# Shaping a minibinder against a universal stress protein

The site on this universal stress protein from Lactobacillaceae posed a mixed chemical problem. Hydrophobic side chains from its helices and strands lay among acidic and basic ones, so a binder had to cover greasy surface while also accommodating the neighbouring charges.

Target sequence: MQVYENILAPVDGSKATEAVLDTAIQVAKRNETRLDILNVLEINQFADGYGGAVSGDVIYKMVDDIESQLREYQKKAQDAGVKDVEIHVRFGNPKTVISNEFPRDHKNGLIVIGTTGMNAVERLVVGSVTSYVTRSAVSDVLIVK

Starting binder, a helical protein of 74 residues: MRERRRLRIEEFLREVKEEVEKTGLNELEAIRALVEILKENGASRDDLDLFFLVAFKVFDKEDVAKVVFEFFNQ

Modelled complex:
């Protein structure tokens, strides 16, 4: 019996992205299921205090860069043998999108998430998005160090 | 991303852009109207995210960014 269906791999382009993708690929292959690779474009922090701080040029560059990266990640997963790989961009708050909104929409049974920035003993082990998702997700969470 | 759906949306938005340019209509208002039409017709969140992604390739980036900000400030 399959343990998980529809694996969600949120990626942020950090150094942790590769480990997250590699683990998510292995899990998707083992479970013979879809892999959803998601980037959340966090622009809500510019909603009120710094209206001029985020221009169309900035947002466009974020969109263009992310689309290119997601296509590379999709190719990597497909080359590794995952038959059903979808890539997604969603505008919003990564905490609520990853923990609730996206998995509800796409029926992800497992969220594979990294601890972004973990590489020294004096630093926090878990980032704020990962901490929130672990506490609040509607799905099981696999944390990749 | 579903590439076929993305291409159809892009073709449609380019037709809208052409009409805006031909008629002198306000582009920002056209983008707002398209978002409202999508919402009124039950567009999913994925549909709206895809719309914005494609809109950045077709319309003026500042106009699209303004509508994106409006969407998140509701």
């Amino acid at each position: 019996m399959q343990v998980y269906e529809n694996i969600l791999a949120p990626v942020d382009g950090s150094k942790a992205t590769e480990a997250v993708l590699d683990t998510a690929i292995q899990v998707a292959k083992r479970n013979e299921t879809r892999l959803d690779i998601l980037n959340v474009l966090e622009i809500n922090q510019f909603a009120d205090g710094y209206g001029g701080a985020v221009s169309g040029d900035v947002i466009y560059k974020m969109v263009d860069d992310i689309e290119s990266q997601l296509r590379e990640y999709q190719k990597k997963a497909q080359d590794a043998g995952v038959k059903d790989v979808e890539i997604h961009v969603r505008f919003g708050n990564p905490k609520t999108v990853i923990s609730n909104e996206f998995p509800r929409d796409h029926k992800n049974g497992l969220i594979v998430i990294g601890t972004t920035g973990m590489n020294a003993v004096e630093r926090l082990v878990v980032g704020s998005v990962t901490s929130y998702v672990t506490r609040s997700a509607v799905s099981d969470v696999l944390i990749v160090k | 991303m579903r590439e076929r759906r993305r291409l159809r949306i892009e073709e449609f938005l380019r037709e809208v852009k052409e009409e805006v340019e031909k008629t002198g209509l306000n582009e920002l208002e056209a983008i707002r109207a398209l978002v409202e039409i999508l919402k009124e017709n039950g567009a999913s969140r994925d549909d709206l995210d895809l719309f914005f992604l494609v809109a950045f390739k077709v319309f003026d980036k500042e106009d699209v960014a303004k509508v994106v900000f409006e969407f998140f400030n509701q």

All structures here were computed, and every change in binding reflects how a structure predictor judged that variant's interface, with nothing measured. Each step made one or more replacements in the baseline, the best design up to that point, and was compared with it.

## Helix 1 and the central contacts

Step 1 made E3H in binder helix 1, and predicted affinity stayed about level. E3 had no consistent partner, whereas histidine hydrogen-bonded to target R71. Elsewhere, binder D46 no longer sat near the similarly charged target D105. Both changes looked helpful, but an attractive contact need not yield a net gain, perhaps because water competes well at the edge of an interface. The baseline kept E3.

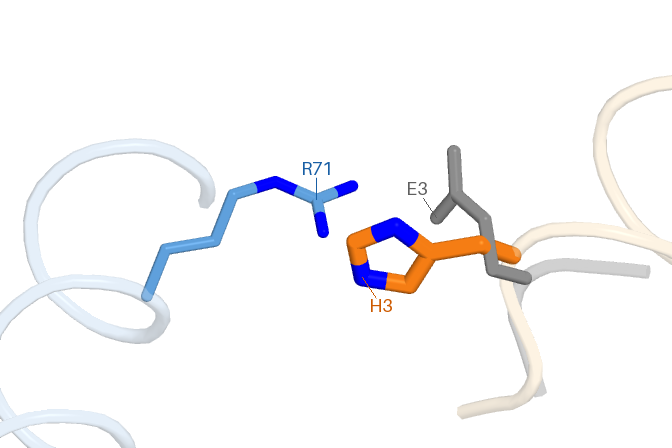
E3H is shown beside target R71, with the old side chain gray, the new one orange and target residues blue, as in the other close-ups. Dashes in these pictures mark polar contacts in a single prediction; the text goes by what most predictions agree on, which may be fewer bonds.

With F56H in helix 3, step 2 ranked far lower. The phenylalanine had rested against target I59, Y60 and F91, and the variant could not be placed reliably on the target. Histidine keeps a flat ring but is smaller and more polar, so it probably made a poor cover for this hydrophobic patch. F56 stayed.

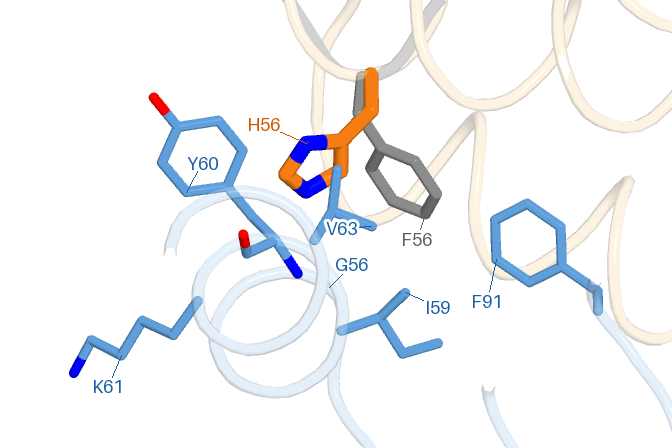
F56H is overlaid on the earlier design's pose, near target I59, Y60, V63 and F91.

Step 3 introduced E62I in helix 4, and computed binding went down. The glutamate had touched target S55 and hydrogen-bonded to the backbone of G56, although it lay near the negative charge of D57. The variant's position was uncertain. An isoleucine side chain removes the repulsion but cannot form hydrogen bonds, which suggested that the polar contact was worth more than the repulsion cost. The replacement was dropped.

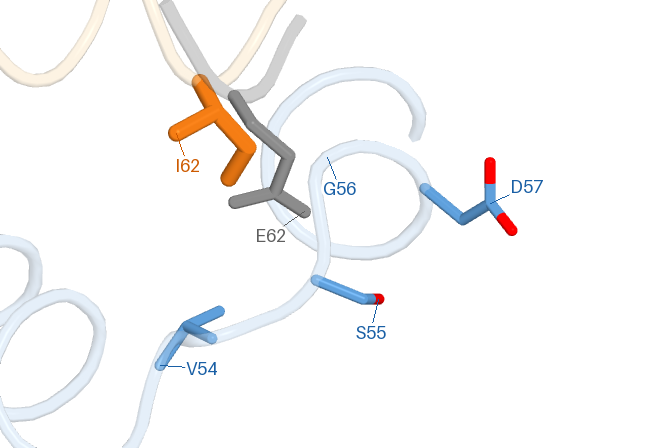
E62I appears with target V54, S55, G56 and D57.

Predicted affinity fell in step 4, which made F52M in helix 3. F52 had leaned on target F91, and the methionine variant had no dependable docking. Methionine is hydrophobic too, so the likely loss was the broad, rigid face that one aromatic ring offers another. The baseline retained F52.

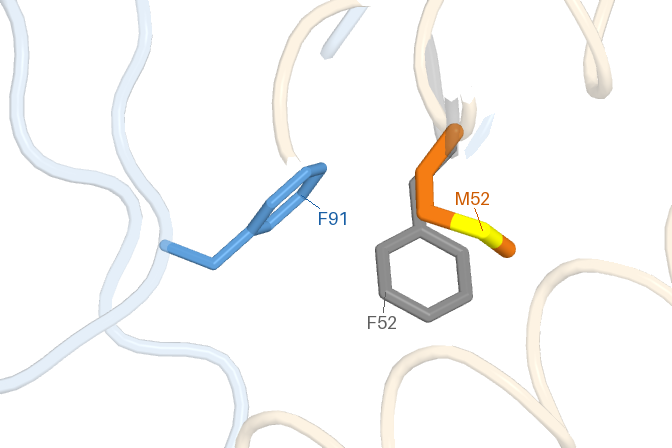
F52M is drawn next to target F91.

Step 5 combined R6G+F56V+K57Q and ranked much lower. Binder R6 in helix 1 and K57 in helix 3 had each formed a salt bridge with target E67, with R6 also near the positive R71. The replacements removed these charges and shrank the hydrophobic side chain at 56, and no trustworthy complex emerged. Any of them could have been responsible, and none was kept.

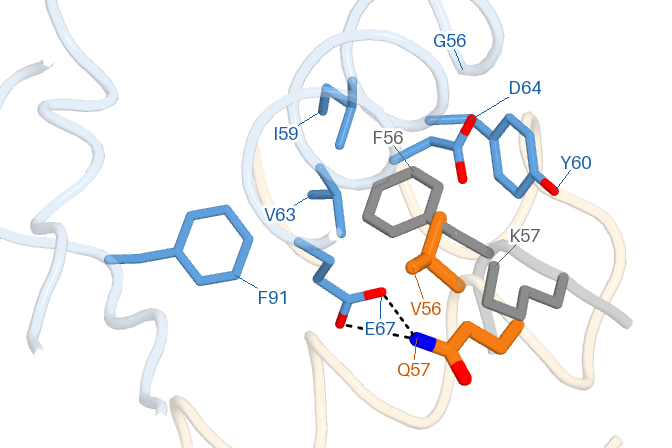
F56V and K57Q are shown among target I59, Y60, V63, E67 and F91.

## Helix 3 and its neighbours

In step 6, L53V in helix 3 raised predicted affinity. Leucine had contacted target V63, V89 and F91; valine kept these partners and added E67. Binder D46 also lost its unfavorable proximity to target D105, while V68 lost contact with target I43. A shorter side chain reaching an extra partner suggested that the helix had settled differently, perhaps because leucine had been a little bulky. This variant became the baseline.

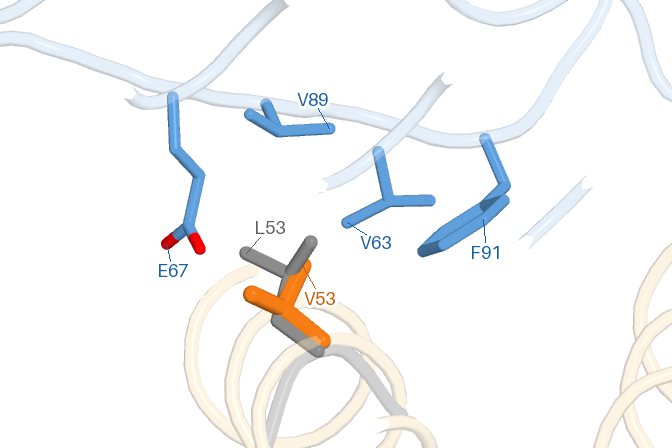
L53V sits among target V63, E67, V89 and F91.

Computed binding dropped sharply with D46Y+D49S+F56Y, the helix 3 replacements of step 7. Both aspartates had formed salt bridges with target R90. D46 had also hydrogen-bonded to target H106, and D49 to the backbone of F91. The variant, whose placement was unresolved, lacked these acids and added a hydroxyl to the ring that now covered target I59, Y60, V63 and F91. Lost charge pairing was a plausible cause, but the hydroxyl might also have hurt. The set was discarded.

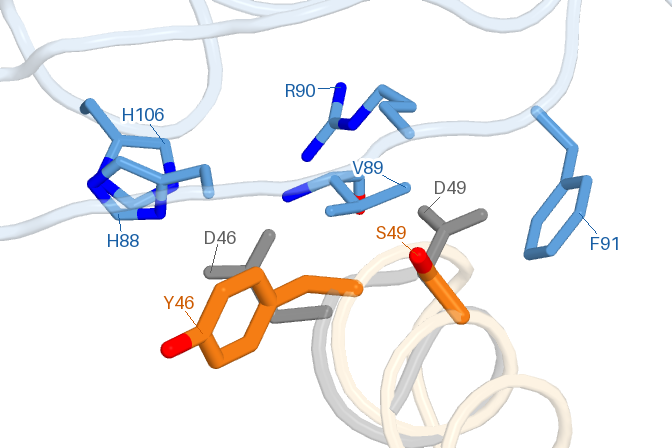
D46Y and D49S are laid onto the earlier design's pose, near target R90, F91 and H106.

Step 8, R45F+F56V+F72Y, ranked far below the baseline. R45 in helix 3 had formed a salt bridge with target E101 and a hydrogen bond to the F91 backbone, while lying against R90 despite their shared charge. F72 in helix 4 had touched target I43 and F91. Removing the arginine, shrinking residue 56 and enlarging residue 72 left no credible arrangement to inspect. The effects could not be separated, and the baseline stood.

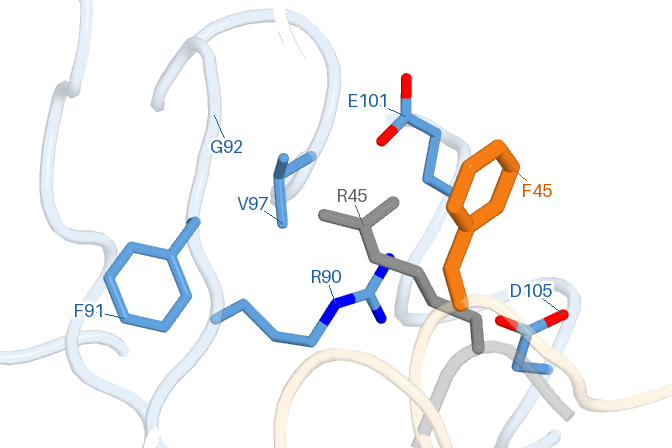
R45F is shown with target R90, F91, E101 and D105.

Step 9 made E3R+D46S+N73Y, and predicted affinity fell steeply. In this baseline, binder E3 paired with target R71, D46 engaged R90 and H106, and N73 in helix 4 touched I43. The replacements reversed one charge, removed another and added a bulky ring. Each was a possible liability, but with the variant's docking in doubt, none could be singled out. All were left behind.

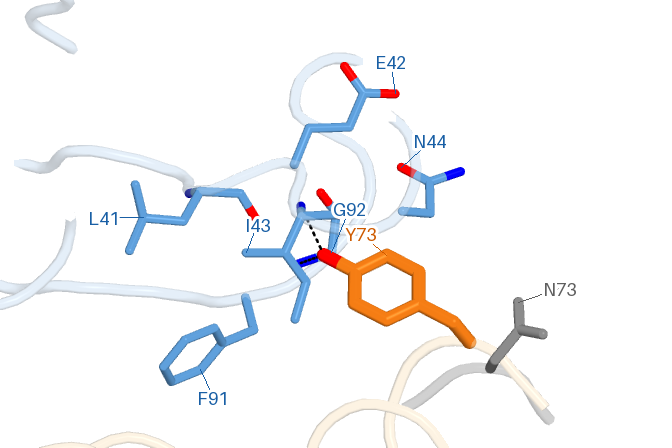
N73Y appears near target I43, N44, F91 and G92.

## Helix 4 and the polar contacts

Computed binding went up greatly in step 10, with F72V in helix 4. Valine touched target I43 and F91, just as phenylalanine had, and the differences appeared around it. Binder V68 regained target I43, F69 reached V54, and N73 hydrogen-bonded to N44, although binder K61 lost contact with D57. The large ring had probably kept the helix from seating well, so that a compact side chain let its neighbours engage. V72 was carried forward in the new baseline.

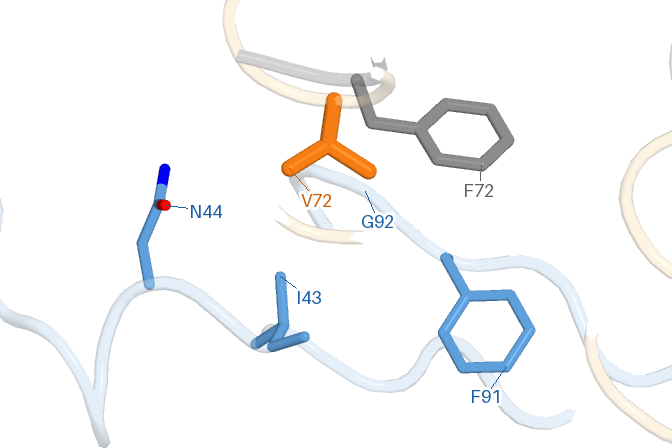
F72V is drawn with target I43, N44, F91 and G92.

A65N, also in helix 4, sent step 11 far down the ranking. The alanine had only grazed target I43, V54, G56 and I59, and the asparagine variant found no well-defined position. Light contact evidently did not mean spare room: a larger, polar amide was probably hard to fit into these mostly nonpolar surroundings. A65 remained.

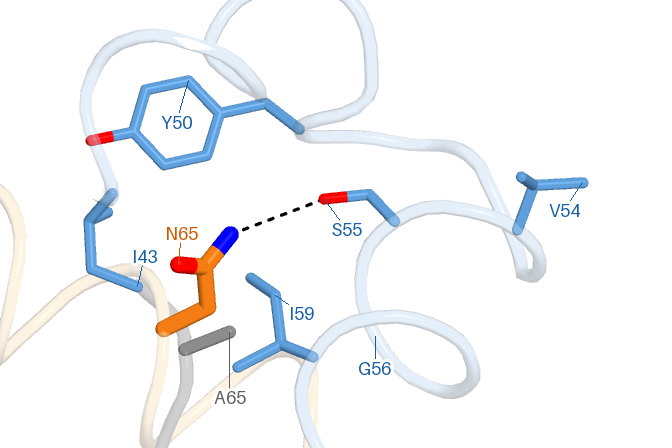
A65N is shown amid target I43, V54, G56 and I59.

Step 12 tested N73H on the same helix, and predicted affinity declined. Histidine preserved the hydrogen bond to target N44 and also pressed against that residue. Binder K61 recovered its contact with target D57, but F69 lost V54. The ring may have nudged the helix out of its better seating, though the contacts did not clearly explain the result. The baseline kept asparagine.

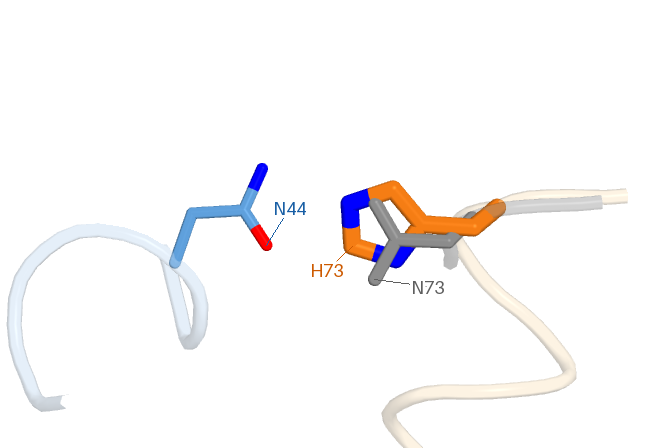
N73H is pictured beside target N44.

Step 13 made D46L in helix 3 and ranked far lower. Leucine could supply neither the salt bridge to target R90 nor the hydrogen bond to H106, and the modelled complex became unreliable. Unlike the tyrosine and serine tried here earlier, it came alone, so it gave direct evidence that this position mattered. All of these variants lacked the carboxylate, making that the likeliest requirement. D46 was retained.

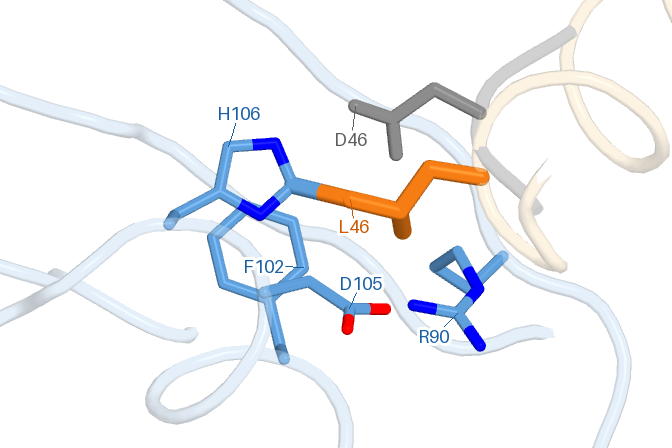
D46L is shown with target R90, F102, D105 and H106.

Predicted affinity rose in step 14 with K61R+E62D+V68L, all in helix 4. R61 kept the lysine's contacts with target G56 and Y60 and added a salt bridge to D57. The shorter D62 gave up S55 and no longer crowded the charge of D57, yet held the hydrogen bond to the G56 backbone, consistent with the inference from E62I. L68 touched target I43 and F91 as valine had, while binder F56 lost V63 and F91. Better charge matching around D57 was a reasonable explanation, but no single replacement could take the credit. The whole set entered the baseline.

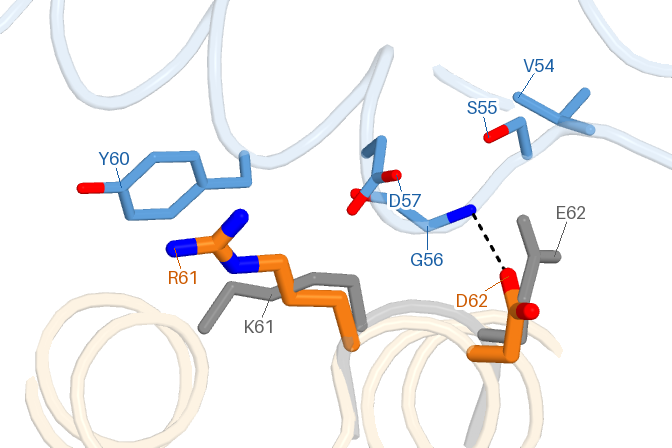
K61R and E62D appear with target S55, G56, D57 and Y60.

## The outer helices and the strand edge

Step 15 brought R6P+L7Q+A30V to helices 1 and 2, and computed binding went down. Proline lost the salt bridge that R6 had made with target E67, along with its unfavorable approach to R71. Positions 7 and 30 had no lasting target contact before or after. The missing bridge might have mattered, but proline also disrupts helices, and the other replacements could have disturbed the binder's fold. None was adopted.

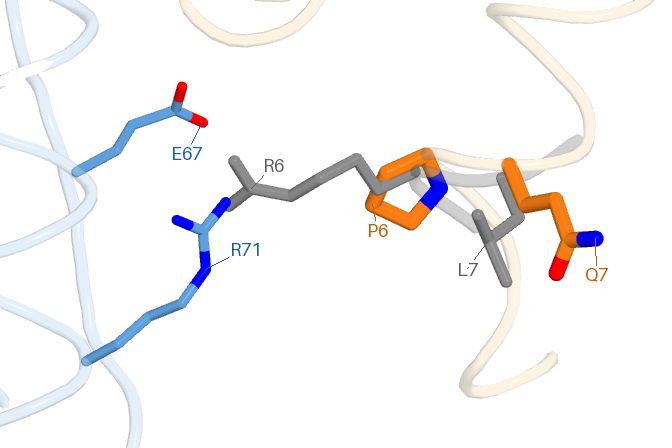
R6P and L7Q are drawn with target E67 and R71.

The ranking hardly moved in step 16, which made E11R in helix 1. Neither side chain engaged the target consistently, which probably explained why even a charge reversal counted for so little. The baseline was unchanged.

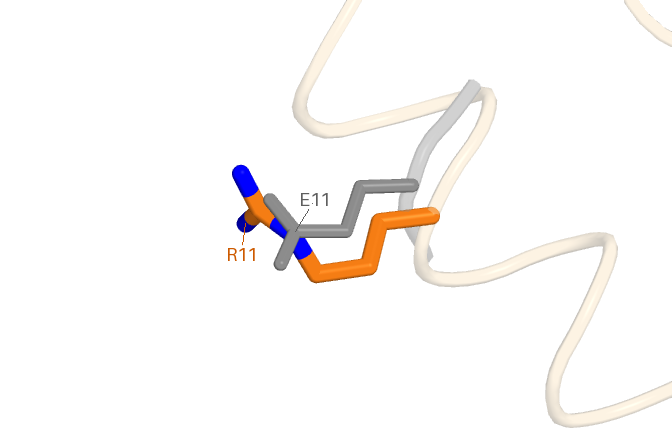
E11R is shown with no target residue close enough to draw.

With D49Y in helix 3, predicted affinity fell a long way in step 17. Tyrosine still lay against target R90 and F91 and hydrogen-bonded to the F91 backbone, but the salt bridge to R90 was gone. Binder R45 shifted from R90 to a salt bridge with E101 and lost its own hydrogen bond to the F91 backbone, while F52 lost contact with F91. The small acid had apparently both balanced R90 and left room for its neighbours. D49 stayed.

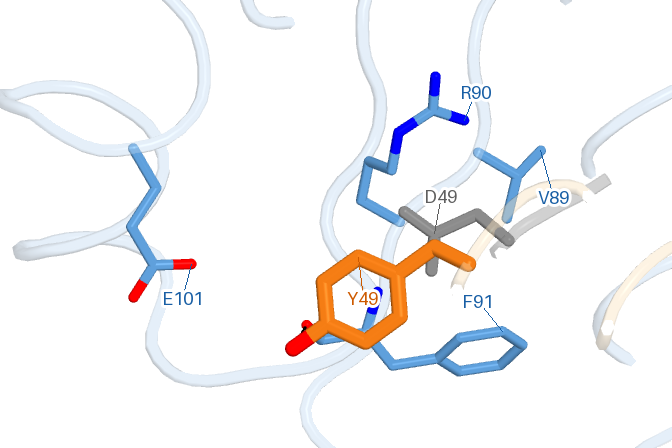
D49Y is shown with target V89, R90, F91 and E101.

## The interface as a whole

The best design was the baseline from step 14, carrying L53V+K61R+E62D+V68L+F72V. It ranked far above the starting binder, and its interface was predicted with confidence.

Final sequence: MRERRRLRIEEFLREVKEEVEKTGLNELEAIRALVEILKENGASRDDLDLFFVVAFKVFDRDDVAKVLFEFVNQ

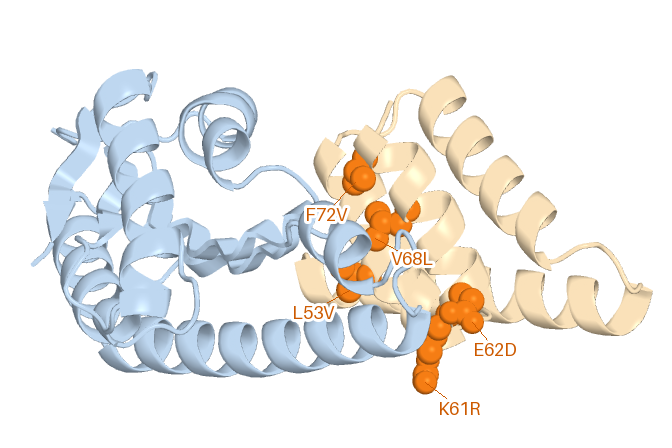
The whole final complex is shown with the target pale blue, the binder pale orange and side chains that differ from the start as orange spheres.

The predictions favored a hydrophobic centre of carefully matched sizes. Aromatic rings suited binder F52, against target F91, and F56, against I59 and Y60. Compact valines suited position 53, by target V63, V89 and F91, and position 72, by I43 and F91. Binder L68 and F69 extended this surface, and alanine suited the confined position 65.

Around that centre, the predictions favored acids at binder 46 and 49 facing target R90, and asparagine at 73 facing N44. Binder R61 paired with target D57 and D62 met the G56 backbone, although these were favored only as a set with L68. Binder R6 and K57 opposite target E67, and R45 at the F91 backbone, appeared worth keeping but were never tested alone.

The changes to avoid, by these predictions, were removing the acids facing R90, giving up phenylalanine at 52 or 56, putting polar bulk at 65, restoring a large ring at 72 and placing a purely hydrophobic side chain at 62.